Student: The target is the addiction module toxin RelE from Coriobacteriaceae.

Target sequence: MAYKLEILESARRDEEDIVRYLARDAGSPAAALKFMDELDARAHSIQLSPFSRPLCLDASLAEAGYRSFAIMSYVVLYLVKEDTVYIARIFHQRQDYAGYVYVDESN

Starting nanobody: EVQLVESGGGLVQPGGSLTLSCAASGFEIENTLMAWYRQAPGKKRELVAFILNPRMPEYMDSVKGRFTISRDNAKNSVYLQMNSLRAEDTAVYYCAAYRRKNYESSWGQGTLVTVSS

The predicted pose of the binder on its target:
């Protein structure tokens, strides 16, 4: 079965912030491009096998059905509903991000 | 061969405006990160602005609202419109291209902008 891939606006904003940080603040436009290419590749890989990743270790995220994958120093949170993979948020691995993923349970 | 050629630099008074152009050859700028950097004498080269997606230009804080980066894929060129220029904007401005997949960078030779009375 083929899954659809949707990148939520919240993840789009997270991506923009990360690209800005990597290119501008960290001084590495190359790293920003690498991040975007790796995100595209991993999101497509997840689209093909959405359940290949375990549920998140955080109990609240796991209960809500969130799974994750890593890109460089970042963690991408995603959710599978019906026939669609939703890329929901992207955080730095050192963030305590569980409290920021309470938004929008639109099913 | 890959080349970036900047033009449009010159002497301008404070508060004035200037448009820099960067013509690329040997590759297509579509799907590349195009950037403007500047380097003042005795200082490190710093990022001024970049554009990866035509809808998402980004700027350093000190130039936001004054500078505008744009690209024209058909002309294989990128531009920097500089308004409300200040003495601290005096620098050599460089065009740079970062290509996707191999992440190699290419650089122009620079164009001098002098903001002075």
């Amino acid at each position: 079965m083929a899954y659809k891939l949707e990148i939520l606006e919240s993840a789009r904003r997270d991506e923009e912030d990360i690209v800005r940080y990597l290119a501008r603040d960290a001084g590495s436009p190359a790293a920003a491009l690498k991040f975007m290419d790796e995100l595209d590749a991993r999101a497509h890989s997840i689209q093909l096998s959405p359940f290949s990743r375990p549920l998140c270790l955080d109990a609240s995220l796991a209960e809500a059905g969130y799974r994750s994958f890593a890109i460089m120093s970042y963690v991408v949170l995603y959710l599978v509903k019906e026939d669609t993979v939703y890329i929901a948020r992207i955080f730095h691995q050192r963030q305590d991000y569980a409290g920021y993923v309470y938004v929008d349970e639109s099913n | 061969e890959v080349q970036l050629v900047e033009s449009g630099g010159g002497l301008v008074q404070p508060g004035g405006s200037l448009t820099l152009s960067c013509a690329a050859s040997g590759f297509e700028i579509e799907n590349t990160l195009m950037a403007w950097y500047r380097q003042a004498p005795g200082k490190k080269r710093e990022l001024v602005a970049f554009i990866l997606n035509p809808r998402m230009p980004e700027y350093m804080d000190s130039v936001k609202g004054r500078f505008t980066i744009s690209r024209d894929n058909a002309k294989n060129s990128v531009y920097l419109q500089m308004n409300s220029l200040r003495a601290e904007d005096t620098a050599v401005y460089y065009c740079a291209a970062y290509r996707r997949k191999n992440y190699e960078s290419s650089w122009g030779q620079g164009t001098l902008v002098t903001v002075s009375s």

All structures and binding outcomes here come from prediction, not measurement.

Numbering sequentially along each chain, binder F50 in CDR2 rests against target V19 and A23. What is your verdict on F50->Y: a help, a hindrance, or neither?

Tutor: A predicted hindrance. The variant has no reliable pose, so its contacts are unknown. The added hydroxyl may be hard to accommodate against these nonpolar residues.

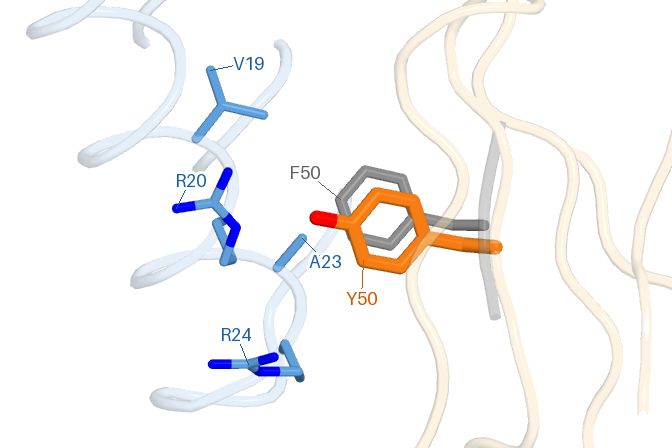
F50->Y beside target V19, R20, A23 and R24, with the old side chain gray, the new one orange and target residues blue. Dashes in these pictures mark polar contacts in a single prediction; the text counts only contacts that most of the models share.

Student: Binder L52 in CDR2 touches target L33 and M36, while R99 in CDR3 grazes target L33. Predict the effect of L52->Q with R99->P on complex formation.

Tutor: It is predicted to be disfavoured, and no convincing pose emerges. Glutamine brings a polar group to a greasy patch and proline could distort the loop, but their effects cannot be separated.

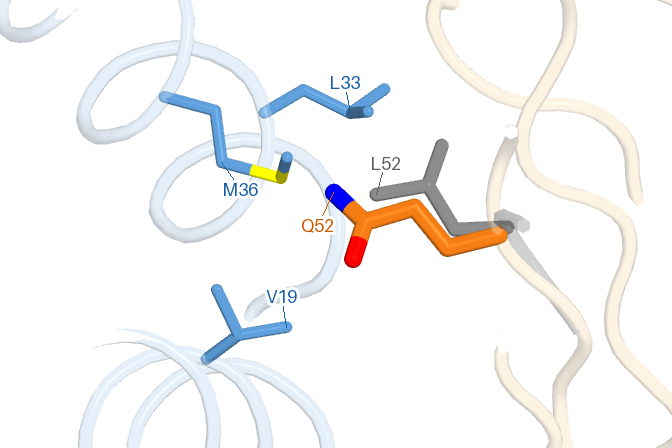
L52->Q overlaid on the parent's pose, with target V19, L33 and M36.

Student: Binder Y103 in CDR3 lies against target L33, K34 and D37, hydrogen bonding to D37. What does Y103->H mean for engagement?

Tutor: Probably weaker engagement, by the prediction. The binder cannot be placed with confidence. Histidine may be too short to cover that surface and still reach D37.

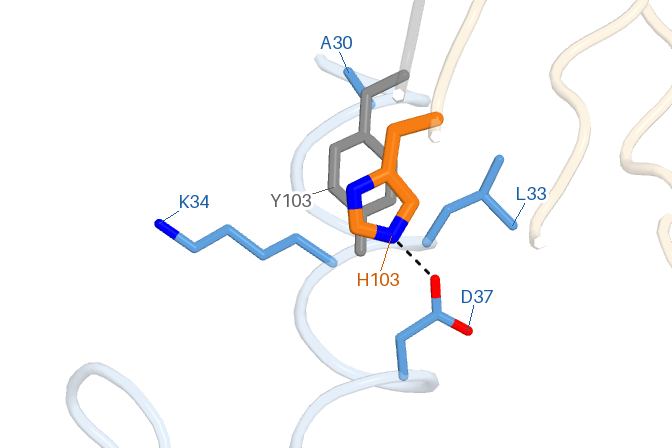
Y103->H with target A30, L33, K34 and D37.

Student: Binder E58 in CDR2 leans on target R20 and forms a salt bridge with it. Would you expect E58->D to help?

Tutor: Yes, it is expected to help, and this variant becomes the parent. D58 bridges to both target R20 and R24, although binder F50 loses target V19. The shorter side chain seems to position its charge better between the arginines.

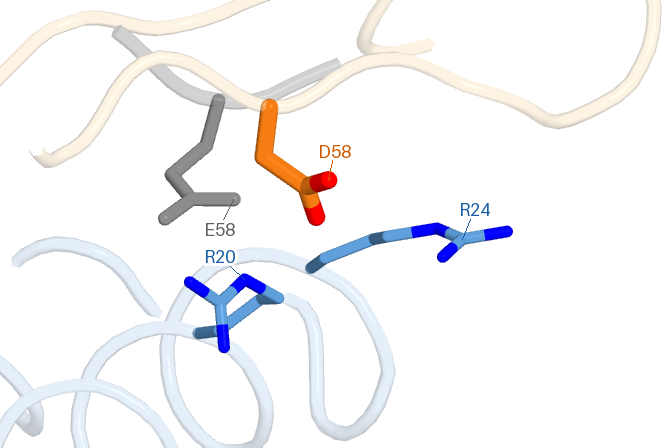
E58->D with target R20 and R24.

Student: Binder L33 in CDR1 touches target P29 and the target's own L33, while binder D58 pairs with those arginines. How does L33->D with D58->Q compare with the parent?

Tutor: It is predicted to bind far more weakly, with no dependable pose. One change puts a charge on a hydrophobic patch and the other removes the charge facing the arginines; either could be costly.

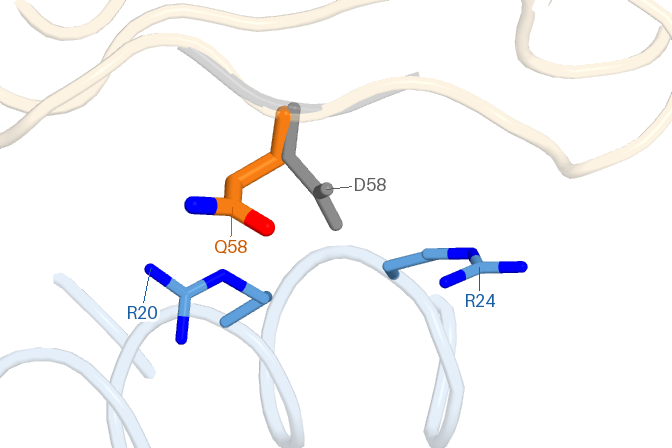
D58->Q overlaid on the parent's pose, with target R20 and R24.

Student: Binder M56 in CDR2 contacts target E16 and V19, and Y98 in CDR3 contacts target P29. If built, would a variant with M56->L and Y98->W beat the parent?

Tutor: Most likely, the prediction says, and both changes carry forward. L56 adds target R20 to the old contacts, and W98 adds target A30. Binder F50 now meets R20, while binder R55 touches E16 and makes a backbone hydrogen bond with R20, though binder D58 loses its bridge to R20. Broader packing may explain the gain, but neither change can take sole credit.

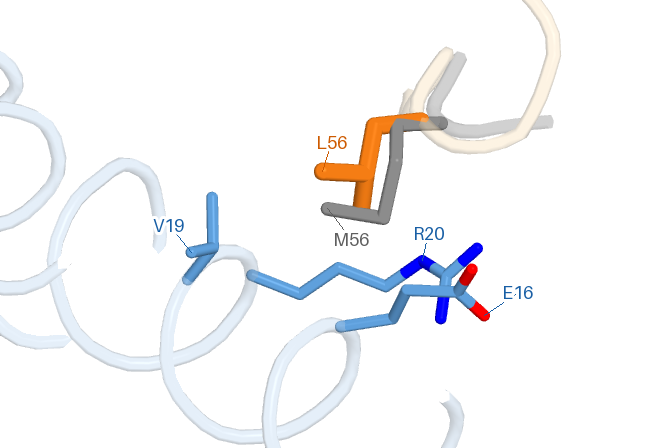
M56->L with target E16, V19 and R20.

Student: Binder L52 sits against target L33 and M36. Is L52->V a help, a hindrance, or neither?

Tutor: Neither, really, as modelled, so the parent keeps leucine. The smaller valine touches only M36, suggesting that the contact with target L33 is dispensable here.

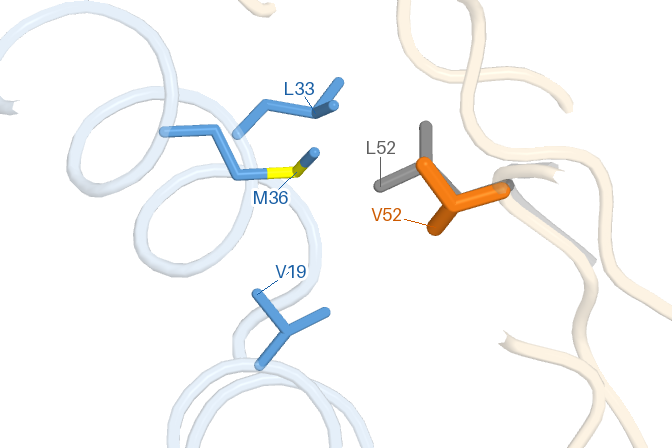
L52->V with target V19, L33 and M36.

Student: Binder K101 in CDR3 makes a backbone hydrogen bond to target D37. Predict how K101->Y affects complex formation.

Tutor: It is predicted to leave complex formation about the same, and lysine stays. Tyrosine keeps the bond and also rests on D37. A backbone bond needs no particular side chain, which may explain the tolerance.

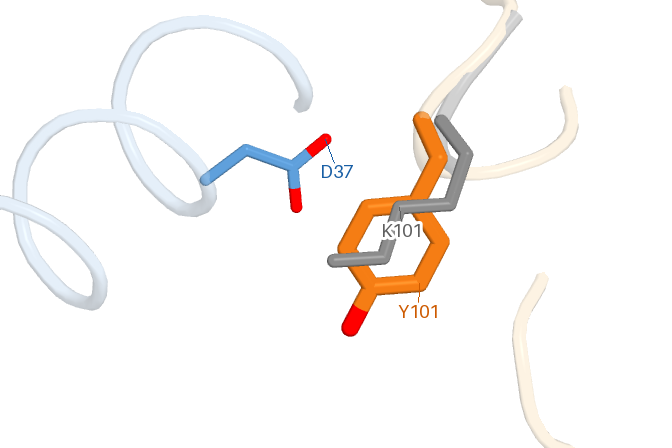
K101->Y with target D37.

Student: Binder L52 still touches target L33 and M36, while N102 in CDR3 has no lasting target contact. What is the consequence of L52->V with N102->H for engagement?

Tutor: Stronger engagement is predicted, making this the new parent. V52 touches only M36, and H102 has no consistent partner. Since valine alone is neutral, histidine seems to matter, by itself or in combination, but the contacts do not show why.

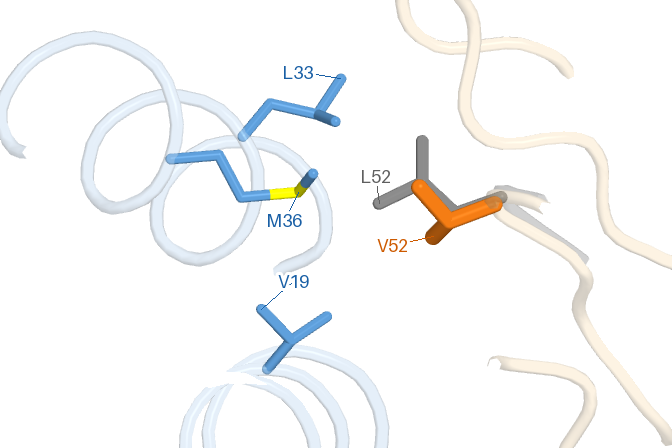
L52->V with target V19, L33 and M36.

Student: Binder L33 meets target P29 and L33, and Y59 in CDR2 just brushes target R24. Would you expect L33->N with Y59->W to help?

Tutor: No, the pair is expected to hinder engagement. The binder adopts a different pose, with N33 against target M36 and W59 against R24. Losing leucine's hydrophobic contact might cause the shift, though the bulky tryptophan could too.

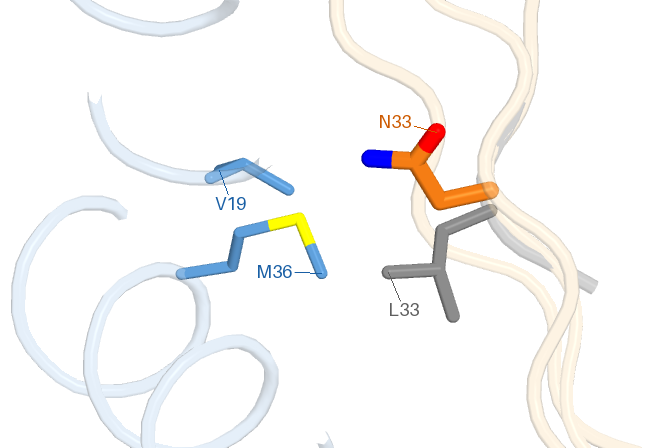
L33->N with target V19 and M36, the parent overlaid on the variant's pose.

Student: Describe how L33->I, at that same binder position facing target P29 and L33, compares with the parent.

Tutor: It is computed to bind more weakly. Isoleucine keeps both partners, binder F50 gains target R24, and binder D58 regains its bridge to target R20, so the contacts do not explain the loss. Perhaps branching close to the backbone fits less comfortably.

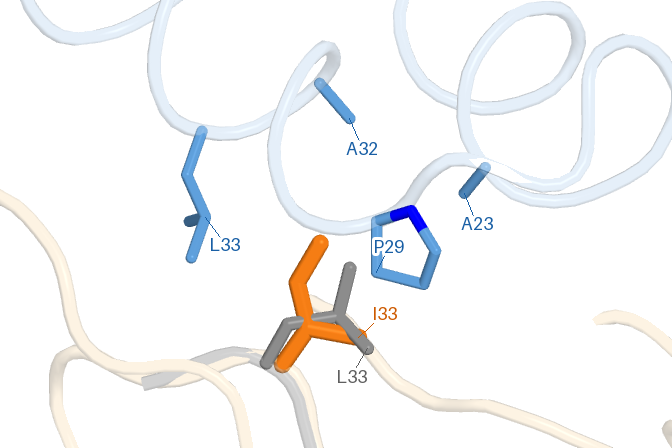
Binder L33->I with target A23, P29, A32 and L33.

Student: Binder D58 touches target R20 and R24, with a salt bridge to R24. Would D58->F, if built, beat the parent?

Tutor: Probably not; it is predicted to fall far short. F58 rests on R20 but cannot form a salt bridge. Binder F50 also loses R20, binder L56 loses target V19, and binder R55 loses a bridge it makes to target E9 in the parent. The aspartate may help hold all of CDR2 in place.

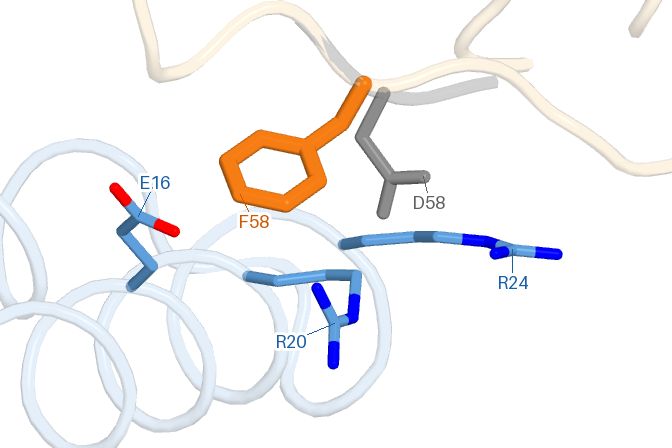
D58->F with target E16, R20 and R24.

Student: Binder F50 now lies against target R20 and A23. What is your verdict on F50->G?

Tutor: A large predicted hindrance. Glycine makes no stable contact, binder R55 loses its bridge to target E9, and binder L56 leaves target V19 and R20. Removing the ring probably opens a gap and deprives its neighbours of support.

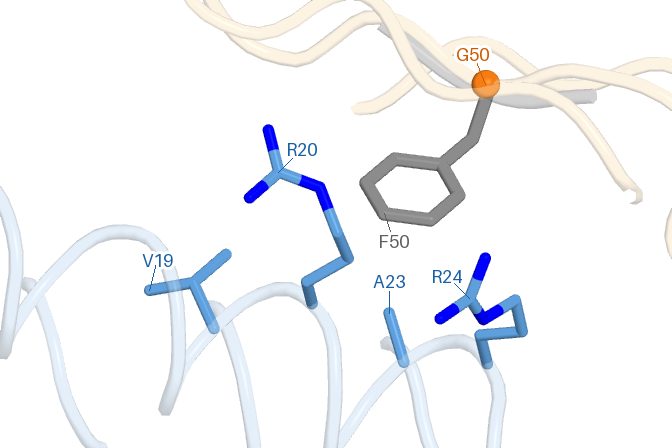
F50->G with target V19, R20, A23 and R24.

Student: With binder L33 nestled against target P29 and L33, predict the effect of L33->Y on complex formation.

Tutor: Complex formation is predicted to be disfavoured. Tyrosine retains both contacts and reaches target A23 as well, so touching more is not enough. Together with the isoleucine result, this suggests that the site suits leucine's particular shape.

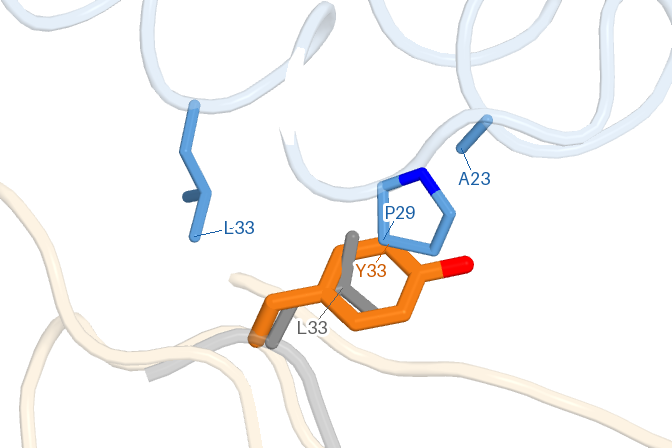
Binder L33->Y with target A23, P29 and L33.

Student: Binder R55 in CDR2 bridges to target E9 and E16 and has a backbone hydrogen bond with target R20. Binder Y103 covers target A30, L33, K34 and D37, hydrogen bonding to D37. What do R55->H and Y103->R do to engagement?

Tutor: They are predicted to weaken it. H55 touches target E15, E16, V19 and M36 without salt bridges, while R103 keeps most of tyrosine's packing and pairs with D37. Binder F50 loses R20, and binder L56 loses E16 and V19. The missing charge at 55 is a plausible cause, but neither change is isolated.

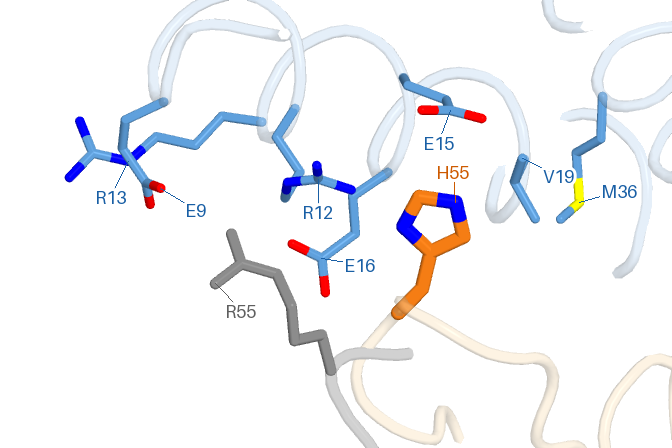
R55->H with target residues including E9, E15, E16, V19 and M36.

Student: Binder D58 contacts target R20 and R24, and binder Y103 spans target A30, L33, K34 and D37. Would you expect D58->Y with Y103->E to help?

Tutor: No, engagement is expected to suffer greatly. Y58 touches target E16 instead, and E103 finds no steady partner. Binder R55 trades target E9 and E16 for E15 and M36, and binder L56 loses E16. Both the lost bridge to R24 and repulsion between E103 and D37 could contribute.

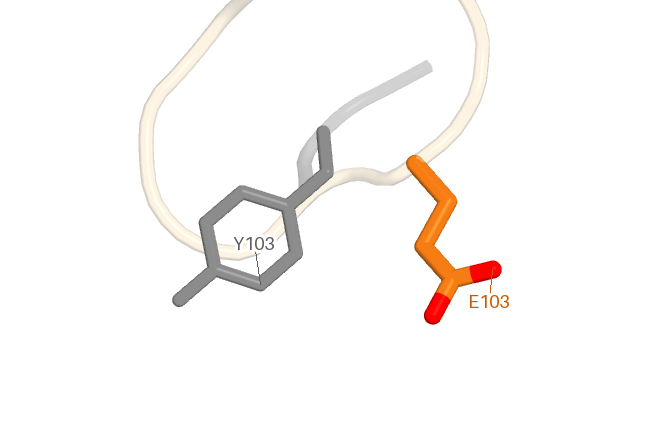
Y103->E with the parent overlaid on the variant's pose and no target residue near enough to draw.

Student: Binder W98 covers target P29 and A30. How does the W98->S variant compare with the parent?

Tutor: It is modelled as binding far more weakly. Serine only skims target P29 and L33. A small polar side chain presumably cannot replace a broad ring on this nonpolar surface.

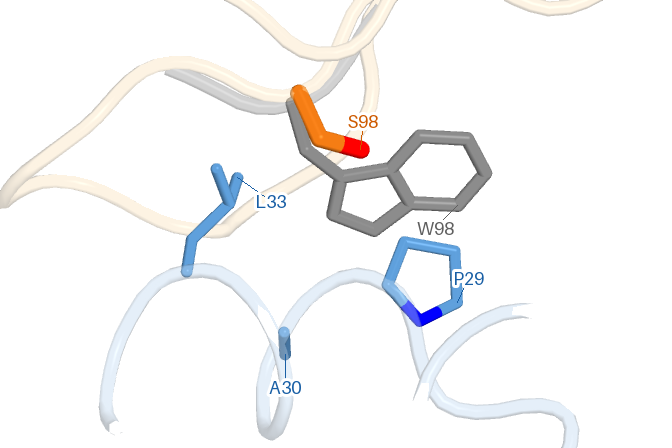
W98->S with target P29, A30 and L33.

Student: Binder P57 in CDR2 makes only glancing contact with target R20. Assuming P57->F were built, would it beat the parent?

Tutor: Most likely, yes, according to the prediction, and the change is kept. F57 makes a backbone hydrogen bond with R20. Replacing proline frees the backbone and restores its amide hydrogen, which may matter more than the aromatic ring does.

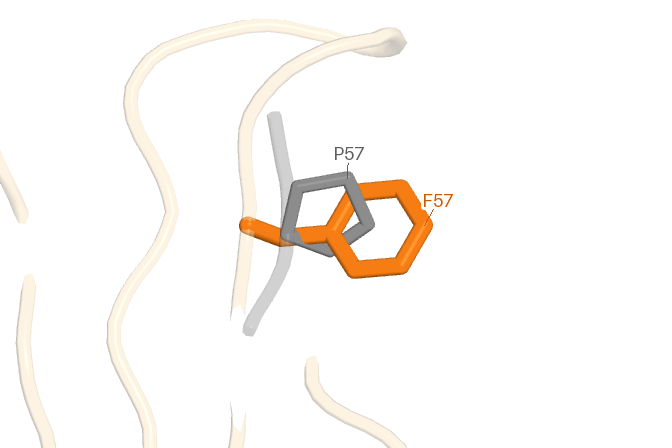
P57->F, with no target residue near enough to draw.

Student: Which design is best overall?

Tutor: That one, carrying L52->V, M56->L, P57->F, E58->D, Y98->W and N102->H. It is predicted to bind far better than the starting nanobody, with a confidently modelled interface.

Final sequence: EVQLVESGGGLVQPGGSLTLSCAASGFEIENTLMAWYRQAPGKKRELVAFIVNPRLFDYMDSVKGRFTISRDNAKNSVYLQMNSLRAEDTAVYYCAAWRRKHYESSWGQGTLVTVSS

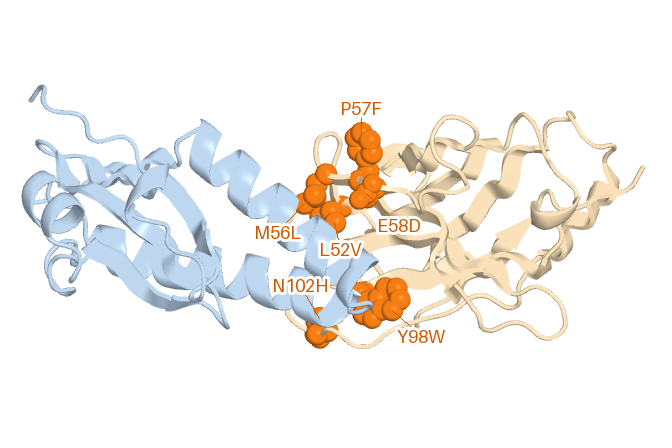
The whole final complex, with the target pale blue, the binder pale orange and side chains that differ from the start as orange spheres.

Student: What does this target want from a binder?

Tutor: The predictions favour a hydrophobic centre on its helices, flanked by matching charges. In the centre, they favour binder leucine at 33 against target P29 and L33, phenylalanine at 50 against target R20 and A23, and tryptophan at 98 over target P29 and A30. Binder L56 extends this patch to target V19 and M36, while position 52 accepts leucine or valine.

Around it, they favour a short acid at binder 58, which joins framework D61 in pairing with target R24. Binder R55 meets target E9 and E16, and binder R100 meets target D37 and D40, though neither arginine is tested alone. Tyrosine at binder 103 combines packing with a hydrogen bond to target D37, and binder positions 57 and 101 add backbone bonds.

The predictions argue against tiny side chains at binder 50 or 98, an aromatic in place of the acid at 58, and even modest swaps such as F50->Y, L33->I or Y103->H.